The target was an AMMECR1 domain-containing protein from Marinobacterium, possibly just one domain of it.

Target sequence: MSFSNQLLGEVHELARQSLLASFGRAVEPDEPKALEAPGCCFVTLTKHGALRGCIGSLEPHRSLARDVIENSRSAAFSDPRFPVLGESELGDLEIEVSILGPHREIRIASEQELLEALEPGIDGLVLVFEGRRATFLPSVWEQLAEPVDFLQALKRKAGLPEQFWSEDMRWYRYGVQRVGGWLIARG

Starting design, a 64-residue minibinder: RRYLLELTFIDLNGNLWMIPDVAQNDEEFKELKALYEKIMEEYRKKGIKIINFFYVDLDKDGKR

The site took in the target's strand from C54 to S57, the loops carrying L58, H61, P80 and R81, and a neighboring surface where F136 met helical residues such as A153, R156 and K157. All structures and outcomes here came from computational prediction, and none was confirmed by experiment. Each mutant was compared with the template, meaning the best design up to that point.

## Mutant 1: F54→V + Y55→D

We began in the binder's third strand, where F54 lay against target F136, A153, R156 and K157, while Y55 only grazed R156. The mutant ranked about level, so the template stayed. V54 retained only K157, but D55 formed a salt bridge and a backbone hydrogen bond with R156. Polar gains may have offset lost packing.

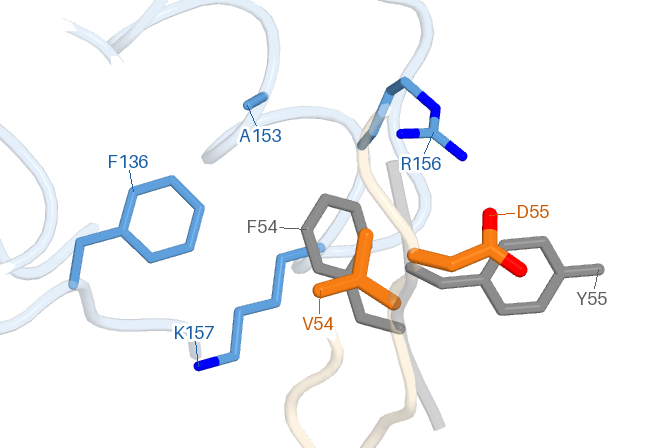
F54→V + Y55→D near target F136, A153, R156 and K157, with old side chains gray, new ones orange and target residues blue. Here and below, any dashes link polar atoms that lie close in one sampled model; the text goes by what most predictions agree on, which may be fewer bonds.

## Mutant 2: R2→V + E6→L

Binder R2 hydrogen-bonded to target Q143, and E6, in the first strand, touched F136 and paired with the charge of K157. This mutant was far less likely to bind, by the model, which could not place it reliably. Losing those polar links was a plausible cause, though neither substitution was tested alone.

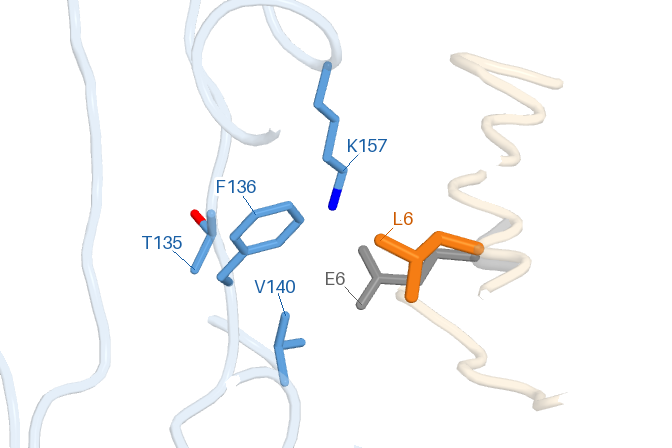
E6→L beside target T135, F136, V140 and K157.

## Mutant 3: M18→P

In the binder's second strand, M18 rested on target F42 and L58. Proline was computed to be strongly unfavorable. It still touched both residues, but nearby binder L16 lost its backbone hydrogen bond to L58. Proline has no amide hydrogen and restricts the backbone, so it probably disturbed the strand's pairing with the target.

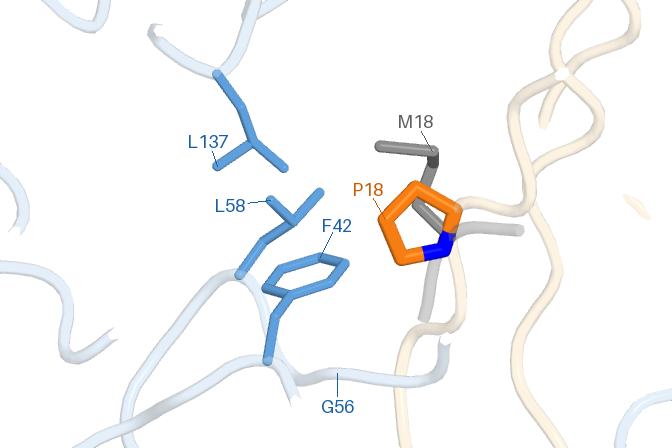
M18→P with target F42, G56, L58 and L137.

## Mutant 4: V56→W

V56, in the binder's third strand, scarcely reached target R156. With tryptophan there, the design came out ahead in the prediction and became the template. W56 spread across target L144, Q152, A153, R156 and E162, suggesting that the broad ring covered a surface too distant for valine.

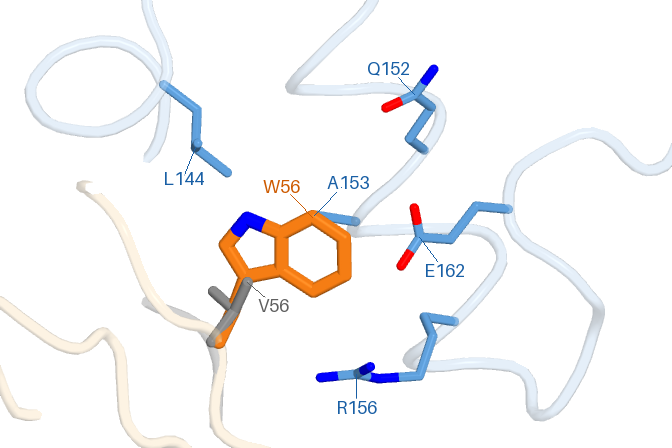
V56→W among target L144, Q152, A153, R156 and E162.

## Mutant 5: N15→Y + M18→P

Binder N15, in the second strand, leaned on target H61. In this template, M18 touched target F42, L58 and L137 and shared a backbone hydrogen bond with G56. The mutant ranked far lower. Y15 stayed against H61, but the backbone bonds to G56 and L58 disappeared. Given its earlier showing alone, proline was probably enough to explain the drop.

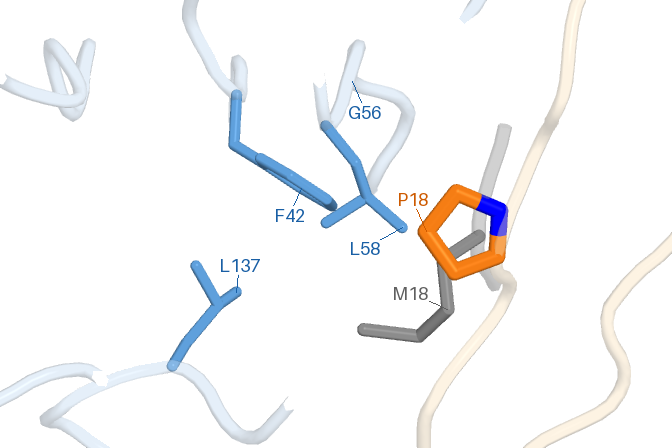
M18→P alongside target F42, G56, L58 and L137.

## Mutant 6: L16→V + N52→H

Besides its backbone bond, binder L16 packed against target L58 and E59, while N52, in the third strand, only brushed K157. The pair came out behind in the prediction. V16 kept its bond and packing with L58 but lost E59. H52 touched target A134 and K157 and hydrogen-bonded to the backbones of R133 and K157. Shortening the leucine may have outweighed those gains, although the histidine could have carried its own cost.

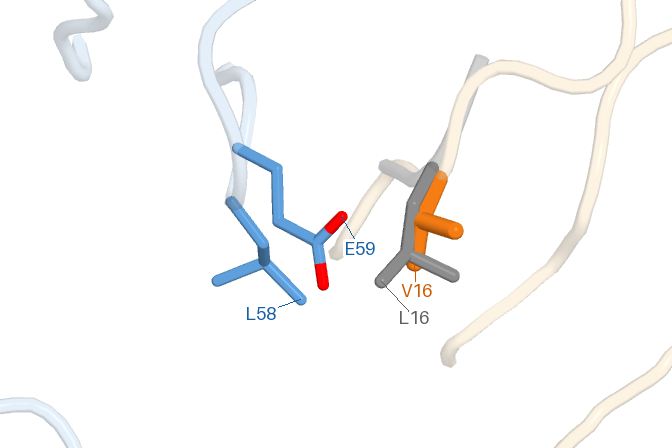
L16→V next to target L58 and E59.

## Mutant 7: F54→W

Binder F54 sat among target F136, A153, R156 and K157. Enlarging it gave what was expected to be a much weaker binder. W54 kept only F136 and K157, and backbone hydrogen bonds from binder L16 and Y55 to the target were lost. The bigger ring probably did not fit and shifted the binder.

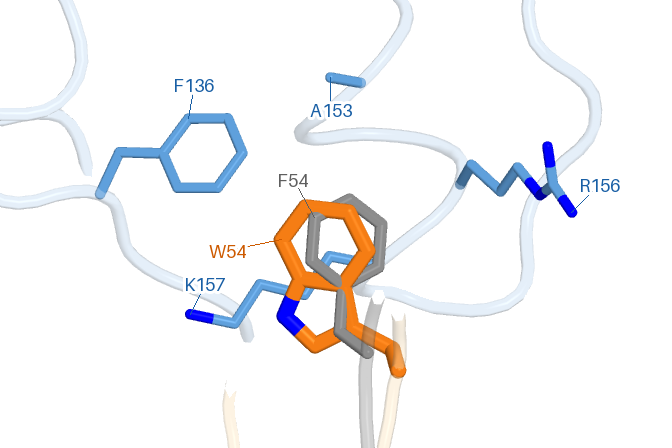
F54→W with target F136, A153, R156 and K157.

## Mutant 8: M18→R + W56→E

Binder M18 contacted target F42, L58 and L137, and W56 covered the patch around L144 and A153. Putting charges at both positions was computed to be highly unfavorable, and no dependable binding arrangement emerged. Glutamate presumably gave up the tryptophan's packing, and arginine may have been repelled by target K157, but the two effects could not be separated.

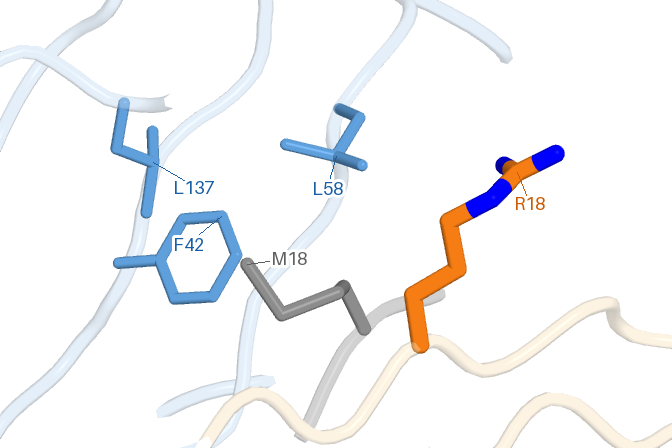
M18→R near target F42, L58 and L137.

## Mutant 9: E6→M + D21→Q

Both binder acids formed salt bridges, E6 with target K157 and second-strand D21 with R81. The mutant fell far behind in the prediction. M6 still packed against F136 and K157, Q21 hardly met R81, and the backbone bond to target L58 vanished. Lost charge pairing was the likely reason, in keeping with the earlier mutant that lacked E6.

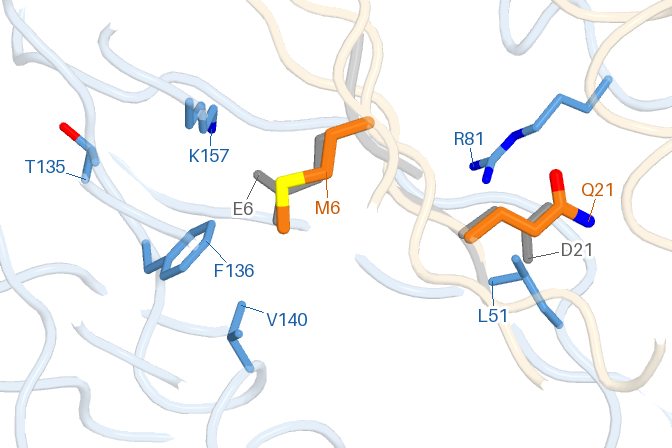
E6→M + D21→Q with target residues including R81, F136 and K157.

## Mutant 10: N15→F + I19→L

Along the binder's second strand, N15 touched target H61, and I19 touched P80 and R81. By the model, this mutant was much less likely to bind. Its position on the target was too uncertain for contacts to explain the result or implicate either substitution.

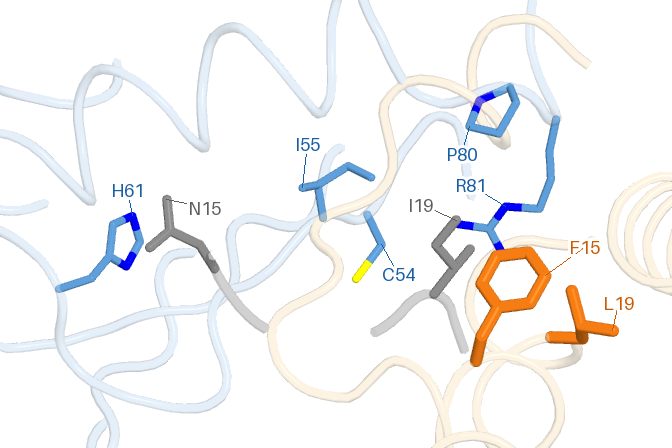
N15→F + I19→L, overlaid on the template's pose, with target C54, I55, H61, P80 and R81.

## Mutant 11: I19→L + D61→Y

Binder I19 again started against target P80 and R81, while D61, in a binder loop, had no lasting contact. This mutant ranked higher, and both substitutions entered the template. L19 lay against target I55 and P80, and Y61 packed against D149 and hydrogen-bonded to Q152 and E162. The tyrosine's reach may have helped, though it was never isolated. Since leucine was acceptable here, F15 became the likelier culprit in the preceding mutant.

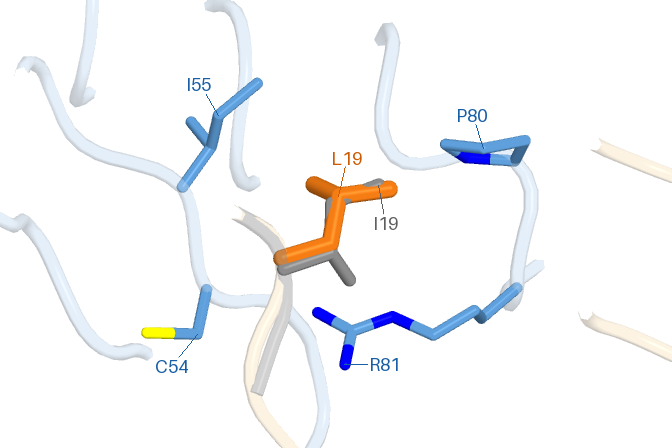
I19→L beside target C54, I55, P80 and R81.

## Mutant 12: N15→G

Glycine removed the side chain that binder N15 rested on target H61. The substitution was computed to be roughly neutral and was not carried forward. G15 made little contact with H61, while binder W17 picked up target R62. The asparagine's packing apparently contributed little.

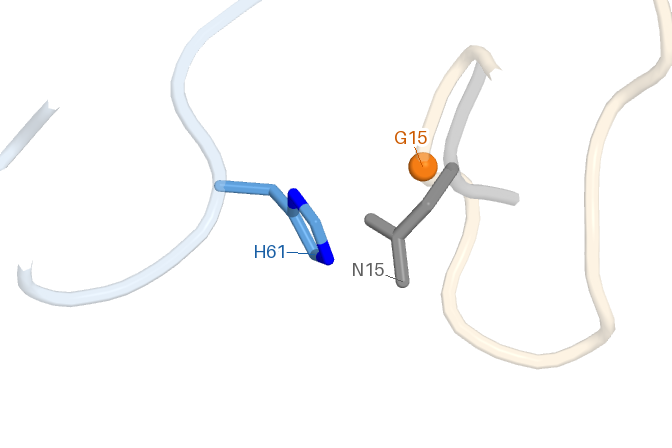
N15→G next to target H61.

## Mutant 13: L4→Y + K63→L

L4, in the binder's first strand, nestled against target F136 and V140, whereas binder loop residue K63 had no regular partner on the target. The mutant ranked much lower. Neither new residue held a contact, and the backbone bond to target L58 was lost. Tyrosine was probably too bulky for the leucine's place, though a cost from L63 could not be excluded.

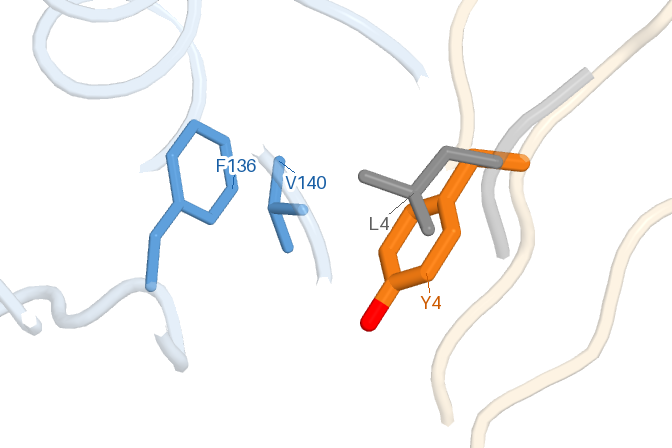
L4→Y with target F136 and V140.

## Mutant 14: L19→A + I39→V

Binder L19 touched target I55 and P80, and I39, in the binder's helix, also met P80. The trimmed design was expected to be a weaker binder. V39 still reached P80, but A19 only skimmed the target, and binder D21 lost its salt bridge to R81. Alanine likely left too little hydrophobic bulk.

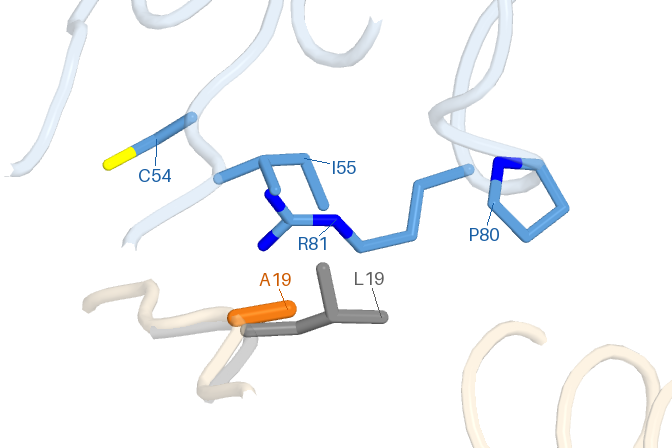
L19→A near target C54, I55, P80 and R81.

## Mutant 15: W17→Y + M18→E

Binder W17 lay across target I55, G56, S57, H61 and N71, while M18 touched F42 and L58 and bonded to the backbone of G56. The pair was computed to be favorable and became the template. Y17 kept I55, S57 and H61 and added hydrogen bonds to H61 and R62. E18 preserved the methionine's contacts and gained a salt bridge with target K157, although binder D21 lost its bridge to R81. Together they seemed to add polar links while sparing the strand pairing.

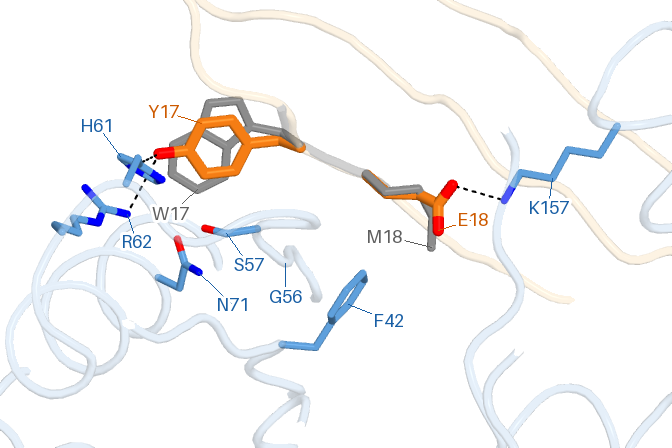
W17→Y + M18→E among target F42, G56, S57, H61, R62, N71 and K157.

## Mutant 16: L35→K + I39→K

From the binder's helix, L35 pressed on target R81, and I39 on P80 and R81. The lysine mutant came out far behind in the prediction. Both new side chains made only glancing contact, and the backbone bond to target L58 was lost. Positive charges probably repelled R81 while sacrificing hydrophobic packing.

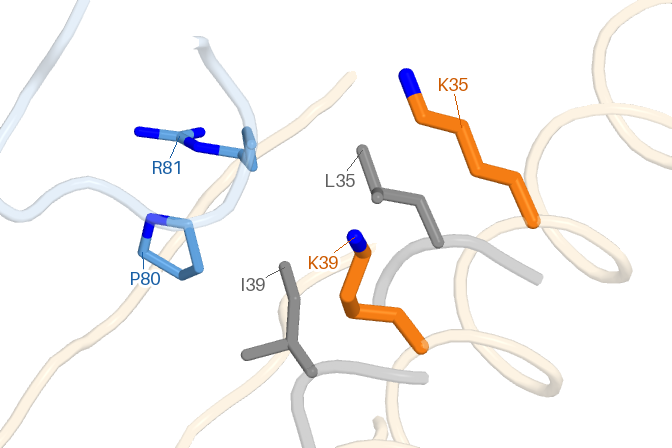
L35→K + I39→K beside target P80 and R81.

## What the predictions favored

The best design came from mutant 15 and carried W17→Y + M18→E + I19→L + V56→W + D61→Y. It ranked far higher than the start, and its interface was predicted with confidence.

Final sequence: RRYLLELTFIDLNGNLYELPDVAQNDEEFKELKALYEKIMEEYRKKGIKIINFFYWDLDKYGKR

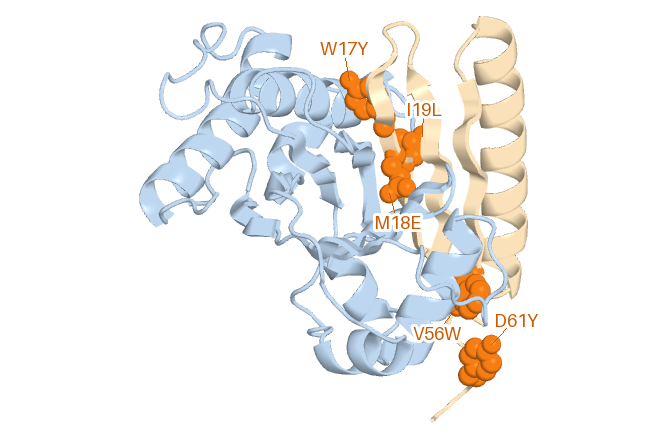
The final complex, with the target pale blue, the binder pale orange and the substituted side chains as orange spheres.

The predictions favored a binder whose second strand paired with the target's backbone, position 16 with L58 and position 18 with G56. Along that strand, the preferred combination had leucines at 16 and 19, a hydrogen-bonding aromatic at 17, and a glutamate at 18 that joined binder E6 in pairing with target K157.

Around target F136 and the adjoining helical surface, size appeared to matter position by position: leucine at binder 4, phenylalanine at 54 and a broad tryptophan at 56, the only gain traced to a single substitution. Tyrosine at 61 extended that side of the interface, while hydrophobic residues at 35 and 39 covered the target's P80 and R81.

The predictions disfavored proline at binder 18 and tryptophan at 54. On the less direct evidence of paired substitutions, they also argued against aromatics at 4 or 15, shorter side chains at 16 or 19, removing the acid at 6, and lysines facing target R81.